# Side-chain replacements in a minibinder against a beta sliding clamp

The target is the beta sliding clamp of an Acidobacteriota bacterium.

Target sequence: MEFTVQRNHLLSELNLVQGVIEKKSTIPILSNILLEATGERLDLTATDLDVSICCGCAARVRREGTTTLSARRLFDIVRLLPEDSSIDFGILDNEWVGIRSGRSEYKVVGLPKENFPSIPEGGASPIDLPGALLRAMIERTMFAITQEESRYSLNGALIFLTASDIRMVATDGHRLAMVSKAMEIPGVSGEIRALIPRKTLAEIQKLIGDRDLPVGFSRDENHLFFSVGGKRLVSRILAGQFPNYEMVIPRDNDKTIVAATRALTDGIRRTAVMSDEKLRAVRLAFQPGTVELTASSAEAGEAREVVPVEYQGDGLEIGFNPQYLLEFLAACGSEQVAISVKDSETQGMLAPDGAAELEYRYVVMPMKF

Starting binder sequence: MSKYFPDYDDDESDEEKQEKYSKKLTELLDNGETDKARGLLLIAYITQIPPDEPVYKRTIKELQ

This is the structural model for those sequences.
């Protein structure tokens, strides 16, 4: 294997795959990137056995071949080289690799391809989804995924597709985010649904970036397949059953409050400074025209702020975790937010107020205060 | 004391939580408190109540 690549092109691809590599892998080869030089191209593959990314860049290939190199060492070498430099790679003896750029010379130990895991390949015709849409749906749901590893069917988001609808749902059992859009989706017959792991969602966002390229999506029995801009991601599907999320949506919340998203966000952020992260809430006391935000802790003190709202009903108090509110408000995407409640002991619901391309609903359990 | 509605205690085992919340779901459904039962379904997945438990099936059927 012998090839030359541009430093900036290689570094861009290394940044795409680095998130897949686990810091504390007990399987040494999984800390490595598979490099394959063929034709006029260098291909990179990284995997943690659950998520795999295949990408690449142009290369001047003098001898075709493959090896694997430490992701960390390769990244640290390449990022410190001059921006407009070219980098020469060549296999030496016993899987050692020479890396040369200008005055810089490195000799790095590699492992042979035969030790690298096989990556599943999709065979089905992918469904094209708008990249900007998928990014927006991930932004509105991924924060609600549980951090508890023992809750594996909740360690991801549900995607649901028909010929006329796309939906994404995530929950951690204390709040639930649901986003959907009615649209024509060519190539879908019946229903397609899958549990997408949290890490997969994070890596898809990186592959999409800020461009609106089509994302090819497909699945088989055990894997999800994503493609965007000639790059591929393969993921295992999460096992287990996702909750019947439609049944948790409140139906009898008879009090609706409308607030400016920024004003409510800033008020909650300032008030929450005095809220302990463990077992405390921000209290919301609704009166006609206002909400009073309060928080206190024995160790920190207390805070209070009054925010204007559109509300005409009787006084009502309810407590929420401020982080759960702030995460939704950051993702909301509207100038105004609607808050629907019934009483202090039943779940609240938040949604953007006004016209929107996406239907977005957020259910949050109240807290005692 | 639990900070969420309905009450939740991190010190309980998963089996203790499953039994507690199964009884609570039954009580709420028997009393016709369907709004609170809807909220409790979110917590039921934290406690991993099996989907074939009679109380879970009843909850889904009655909340439809």
């Amino acid at each position: 294997m012998e090839f030359t690549v541009q430093r900036n092109h290689l570094l861009s691809e290394l940044n795409l795959v680095q998130g897949v590599i686990e810091k504390k892998s007990t399987i040494p080869i999984l800390s490595n990137i598979l490099l394959e030089a063929t034709g006029e191209r260098l291909d990179l593959t990284a995997t943690d056995l659950d998520v795999s990314i295949c990408c690449g860049c142009a290369a001047r290939v003098r001898r075709e071949g493959t090896t694997t190199l430490s992701a960390r060492r390769l990244f640290d070498i390449v990022r410190l080289l001059p921006e407009d430099s070219s980098i020469d790679f060549g296999i030496l003896d016993n899987e050692w690799v020479g890396i040369r750029s200008g005055r810089s010379e490195y000799k790095v130990v590699g492992l042979p391809k035969e030790n690298f895991p096989s990556i599943p390949e999709g065979g089905a015709s992918p469904i094209d989804l708008p990249g900007a849409l998928l990014r927006a749906m991930i932004e509105r749901t991924m924060f609600a995924i549980t951090q508890e590893e023992s809750r594996y069917s909740l360690n991801g988001a549900l995607i649901f597709l028909t010929a006329s609808d796309i939906r994404m749902v995530a929950t951690d059992g204390h709040r639930l985010a649901m986003v959907s859009k009615a649209m024509e989706i060519p190539g879908v017959s019946g229903e397609i649904r899958a549990l997408i792991p949290r890490k997969t969602l994070a890596e898809i966002q990186k592959l999409i970036g800020d461009r609106d390229l089509p994302v090819g999506f497909s699945r088989d029995e055990n894997h999800l397949f994503f493609s965007v801009g000639g790059k591929r991601l393969v993921s295992r599907i999460l096992a287990g059953q996702f909750p019947n999320y439609e049944m948790v949506i409140p139906r009898d919340n008879d009090k609706t409050i409308v607030a400016a998203t920024r004003a409510l966000t800033d008020g909650i952020r300032r008030t929450a400074v005095m809220s302990d992260e463990k077992l405390r809430a921000v209290r919301l006391a609704f009166q006609p025209g206002t909400v009073e935000l309060t928080a206190s802790s024995a160790e920190a003190g207390e805070a209070r702020e009054v925010v204007p709202v559109e509300y005409q009903g009787d006084g009502l108090e309810i407590g929420f975790n401020p982080q759960y509110l702030l995460e939704f408000l950051a993702a909301c995407g509207s100038e105004q937010v609607a808050i629907s409640v019934k009483d202090s002991e039943t779940q609240g619901m938040l949604a953007p107020d006004g016209a929107a391309e996406l239907e977005y609903r957020y259910v949050v359990m109240p807290m005692k205060f | 004391m639990s900070k969420y509605f309905p009450d939740y205690d991190d010190d309980e085992s998963d089996e203790e939580k499953q039994e507690k919340y199964s009884k609570k779901l039954t009580e709420l459904l028997d009393n016709g408190e369907t709004d609170k039962a809807r909220g409790l379904l979110l917590i039921a997945y934290i406690t991993q109540i099996p989907p074939d438990e009679p109380v879970y099936k009843r909850t889904i059927k009655e909340l439809q």

All structures and binding changes described here are computational predictions, and none is confirmed by measurement.

1. Ile46Leu and Ile60Trp, made together in the starting binder, are predicted to weaken binding. Ile46, in helix 2, rests against the target's Gly173 and His174 and hydrogen-bonds through its backbone to target Arg151. Ile60, in helix 3, touches target Asn244. The variant cannot be placed reliably on the clamp, so its contacts offer no explanation, and both replacements are dropped.

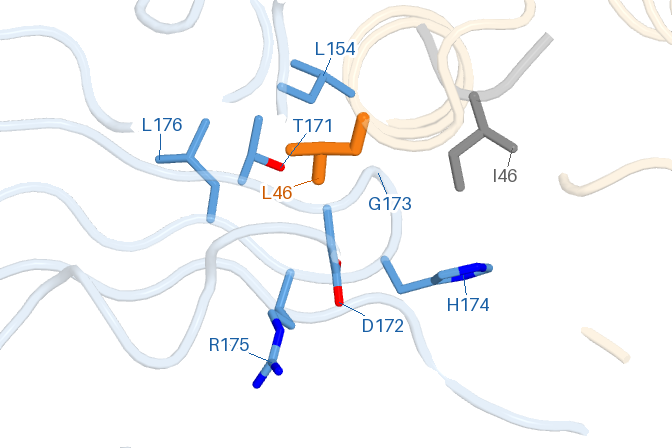
Ile46Leu overlaid on the earlier pose near target Gly173 and His174, with the old side chain gray, the new one orange and target residues blue. Each close-up shows one of several predicted models, with close polar atoms joined by dashes; only those that persist from model to model count as bonds in the text.

2. Arg38Ser, in helix 2, is predicted to be roughly neutral. Arginine hydrogen-bonds to the backbone of target Met247 and lies against Met247, Val248 and the similarly charged Arg251. Serine keeps that hydrogen bond and adds one to target Gln347. The new bond and relief from repulsion may offset the lost packing. The starting design is retained.

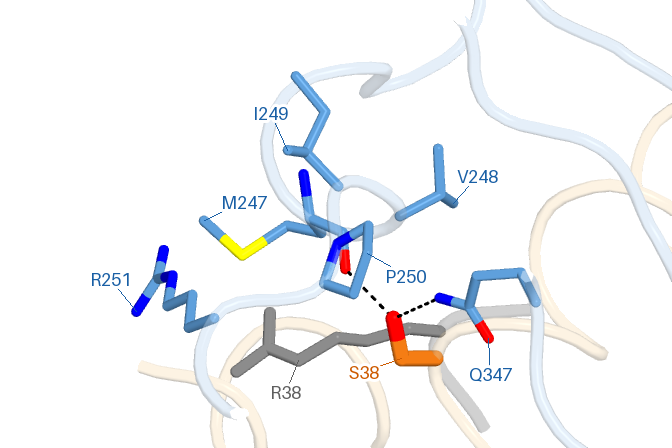
Arg38Ser beside target Met247, Val248, Arg251 and Gln347.

3. With Ile46Gly, predicted affinity rises, making this the best design so far. Glycine gives up the packing against target Gly173 and His174 but preserves the backbone hydrogen bond to Arg151, while binder Tyr45 gains contact with target Asn244. Removing bulk may let helix 2 settle more comfortably: a side chain that touches the target is not necessarily helping.

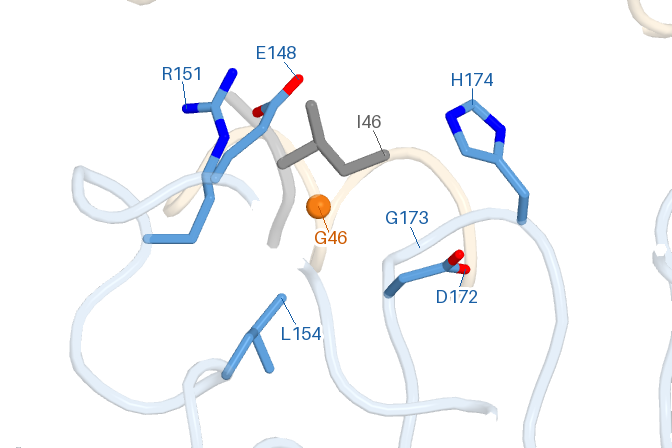
Ile46Gly near target Arg151, Gly173 and His174.

4. The pair Phe5Tyr and Arg38His is strongly disfavored by the calculation and is set aside. Phe5, in the binder's N-terminal loop, nestles against target Glu345, Pro366, Met367 and Lys368. Tyrosine adds a hydroxyl there, while histidine shortens the reach of position 38. No trustworthy complex emerges, and either replacement could be responsible.

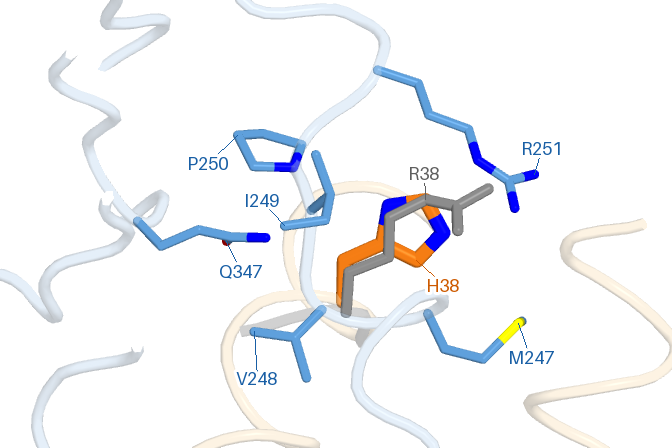
Arg38His near target Met247, Val248 and Arg251.

5. Tyr45Thr is predicted to be highly deleterious, so tyrosine stays. From helix 2, Tyr45 covers target Pro243, Asn244 and Val248 and hydrogen-bonds to the Asn244 backbone. The variant's position on the clamp is uncertain, but a short, beta-branched threonine probably cannot span the same surface, and it is also a poor helix former.

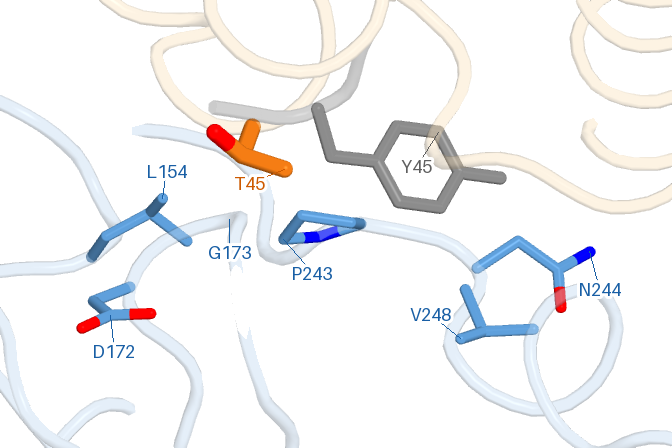
Tyr45Thr with target Pro243, Asn244 and Val248.

6. Combining Lys3Val with Arg38Glu ranks far lower, and neither is kept. Binder Lys3 lies along target Leu279 and Met367 and pairs backbone to backbone with Lys368. Valine offers less reach, and glutamate reverses the charge facing target Arg251. That reversal looks attractive on paper, but the variant has no dependable binding pose, and the two effects cannot be separated.

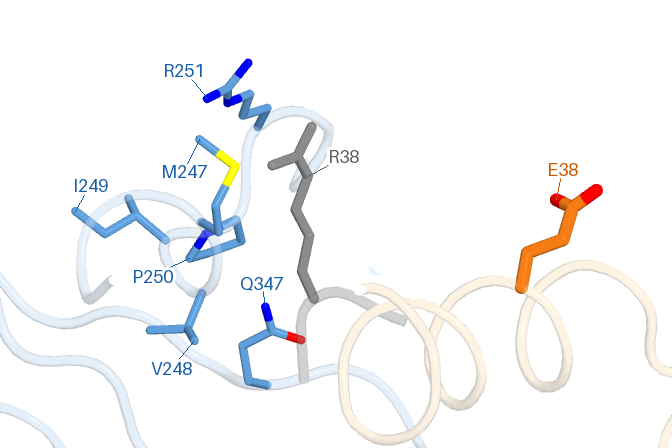
Arg38Glu superimposed on the earlier pose, near target Met247 and Arg251.

7. Arg38Lys with Ile43Trp is predicted to weaken binding greatly and is discarded. Ile43, in helix 2, touches target Met365. Tryptophan may be too large there, or lysine may fail to reproduce arginine's interactions despite sharing its charge. Both ideas remain conjecture, because the model does not settle on a bound arrangement.

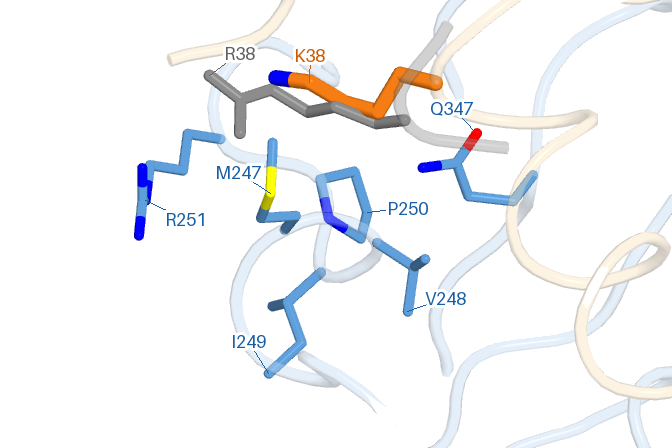
Arg38Lys alongside target Met247, Val248 and Arg251.

8. Asp35Glu, in helix 2, is predicted to be beneficial and is carried forward with Gly46. Aspartate forms a salt bridge with target Lys342 but sits close to the negative Asp252. Glutamate loses that bridge, hydrogen-bonds to the backbone of target Arg251 and lies against Arg251 and Asp252. Its extra methylene plausibly lets the carboxylate escape repulsion and reach a new partner. Binder Lys3 also gains contact with target Lys278, and binder Tyr4 a hydrogen bond to target Asn321.

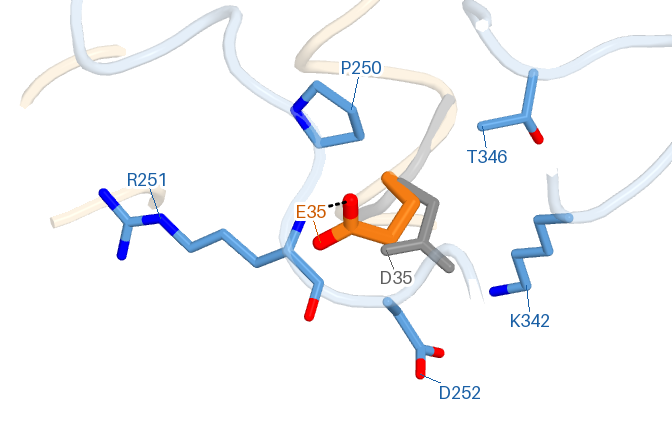
Asp35Glu among target Arg251, Asp252 and Lys342.

9. With Asp14Glu and Arg38Val, predicted affinity falls sharply, and the best design so far is unchanged. Asp14, in helix 1, forms a salt bridge with target Arg151. Glutamate preserves the charge, whereas valine has no side-chain donor for the backbone of target Met247. The modelled complex is too uncertain to show which change matters.

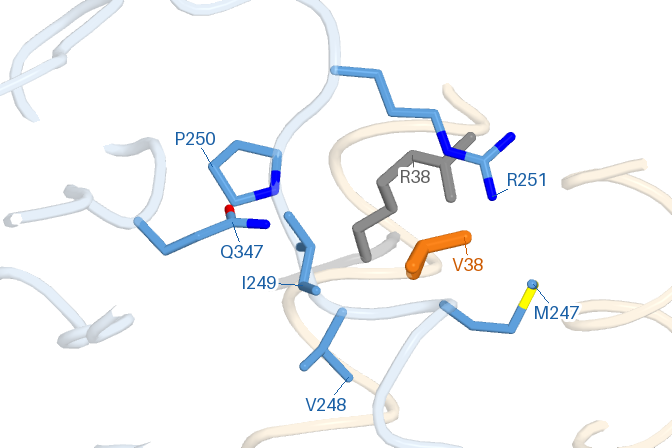
Arg38Val laid onto the earlier pose beside target Met247, Val248 and Arg251.

10. Pro6Tyr together with Ile43Phe ranks higher, and both are adopted. Proline has no stable target contact, whereas Tyr6 touches and hydrogen-bonds to target Glu345. Phe43 keeps isoleucine's contact with target Met365 and extends to His174, which binder Leu42 now also meets. Binder Tyr4 trades target Asn321 and Tyr324 for Met365 and Pro366. Fuller packing around target Met365 may explain the gain, although neither replacement is tested alone.

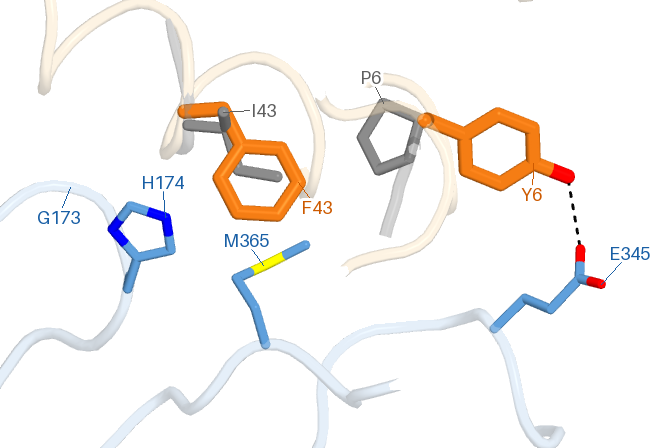
Ile43Phe and Pro6Tyr with target His174, Glu345 and Met365.

11. Thr47Val is predicted to be strongly deleterious and is not retained. Thr47, in helix 2, only grazes target Arg151, and the variant cannot be positioned with confidence, so the contacts do not explain the loss. Exchanging a hydroxyl for a methyl group might disturb the end of the binder's own helix.

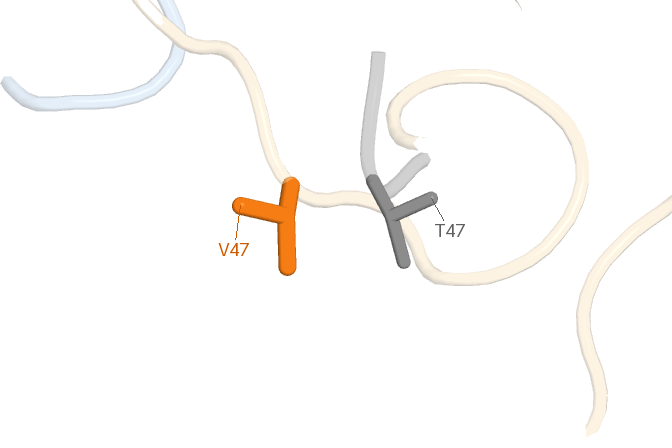
Thr47Val, with no target residue near enough to be drawn.

12. Lys36Ile plus Arg38Leu ranks far below the best design so far and is dropped. Binder Lys36 forms a salt bridge with target Asp343, and binder Arg38 a hydrogen bond to target Met247. Aliphatic side chains can supply neither interaction, which may contribute, though there is no reliable pose to check.

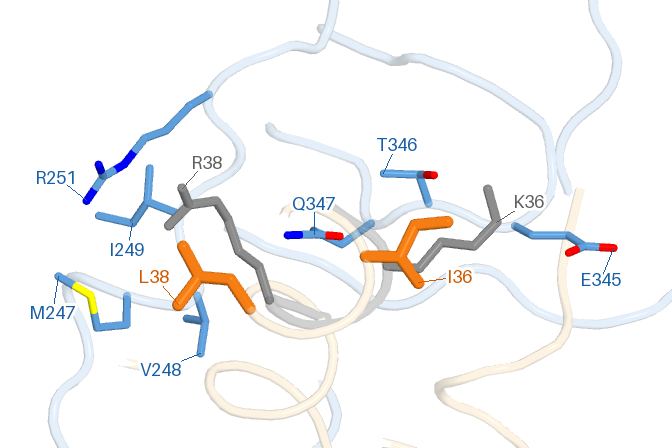
Arg38Leu and Lys36Ile overlaid on the earlier pose near target Met247, Arg251 and Glu345.

13. Leu42Trp and Pro51His are heavily disfavored by the calculation, and neither is taken up. Leu42, in helix 2, sits among target Gly173, His174, Arg175, Leu176, Val248 and Met365. Tryptophan retains only Leu176 and Val248, suggesting that it fits this pocket poorly. Binder His51 keeps proline's contact with target Gln241 and adds a hydrogen bond to it, while binder Tyr45 loses its bond to target Asn244. Tryptophan is the likelier cause, but its effect is not isolated.

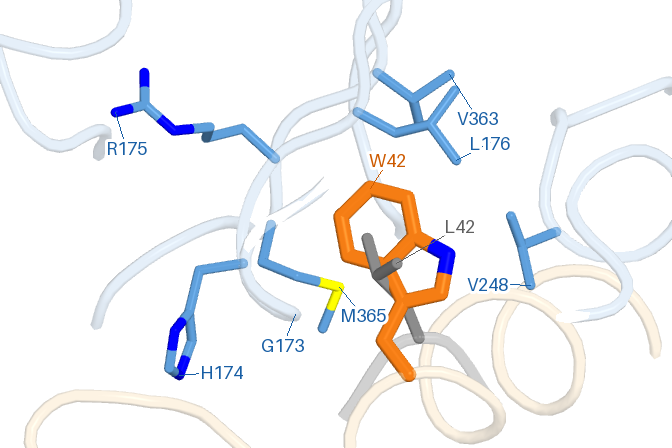
Leu42Trp with target Gly173, Leu176, Val248 and Met365.

14. When Asp14Arg accompanies Arg38Thr, predicted affinity falls steeply, and the pair is rejected. Position 14 loses its salt bridge to target Arg151. Thr38 touches target Met247 and hydrogen-bonds to Gln347, but lacks the Met247 backbone bond that both arginine and serine make. Binder Glu35 also leaves target Arg251 for Lys342, near the negative Asp252. Any of these changes could contribute.

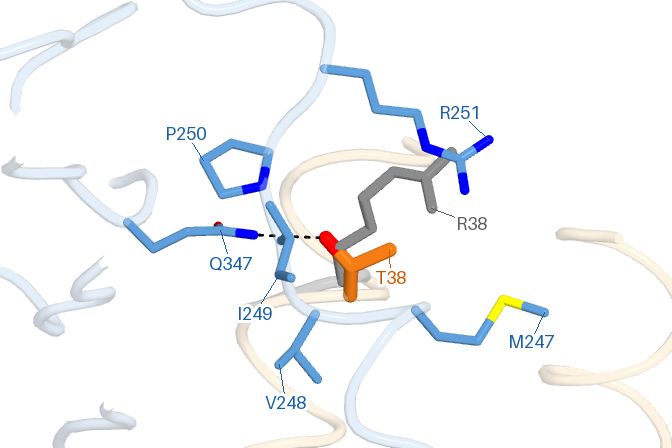
Arg38Thr near target Met247, Arg251 and Gln347.

15. Tyr6Phe with Ala44Leu is predicted to strengthen binding, and both are kept. Lacking the hydroxyl, the ring at position 6 leaves target Glu345 for the hydrophobic Met365. Neither alanine nor leucine at binder position 44 contacts the target steadily, so any effect there is probably indirect. Binder Glu35 and Gln48 gain hydrogen bonds to target Gln347 and Arg151, respectively, while binder Asp14 loses its salt bridge. The gain cannot be assigned to either replacement alone.

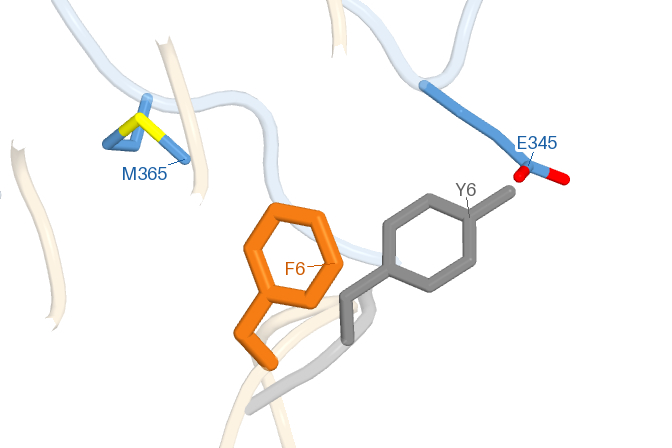
Tyr6Phe beside target Glu345 and Met365.

Variant 15 is the best design overall. It carries Pro6Phe, Asp35Glu, Ile43Phe, Ala44Leu and Ile46Gly, ranks far higher than the start and has a confidently predicted interface.

Final binder sequence: MSKYFFDYDDDESDEEKQEKYSKKLTELLDNGETEKARGLLLFLYGTQIPPDEPVYKRTIKELQ

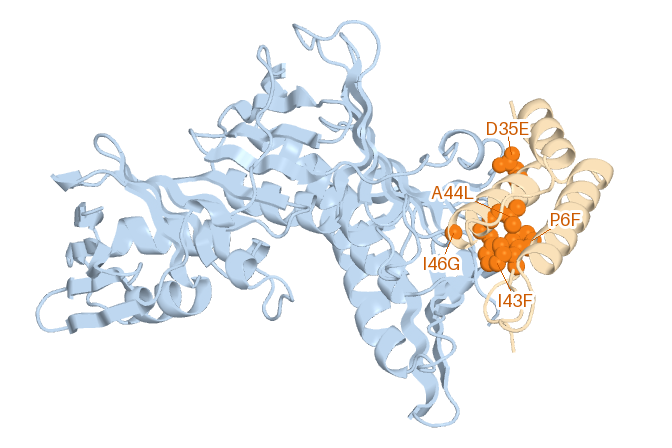
The final complex, with the target pale blue, the binder pale orange and side chains that differ from the start as orange spheres.

Against this clamp, the predictions favor an interface built on helix 2 and the N-terminal loop. In the helix, they favor leucine at 42 for the pocket around target Leu176, Val248 and Met365, tyrosine at 45 across target Pro243 and Asn244, and glycine at 46, whose backbone meets target Arg151. Glutamate is preferred to aspartate at 35. Position 38 accepts arginine or serine, both of which hydrogen-bond to the backbone of target Met247. In the loop, Lys3 and aromatic residues at 4 to 6 cover the target from Met365 to Lys368. Phenylalanine at 6 and 43 and leucine at 44 are supported only as members of pairs.

The predictions argue most directly against threonine at 45 and valine at 47. Paired variants also counsel caution with tryptophan at 42 or 43 and with the other residues tried at 38, although the accompanying replacement may account for each of those losses.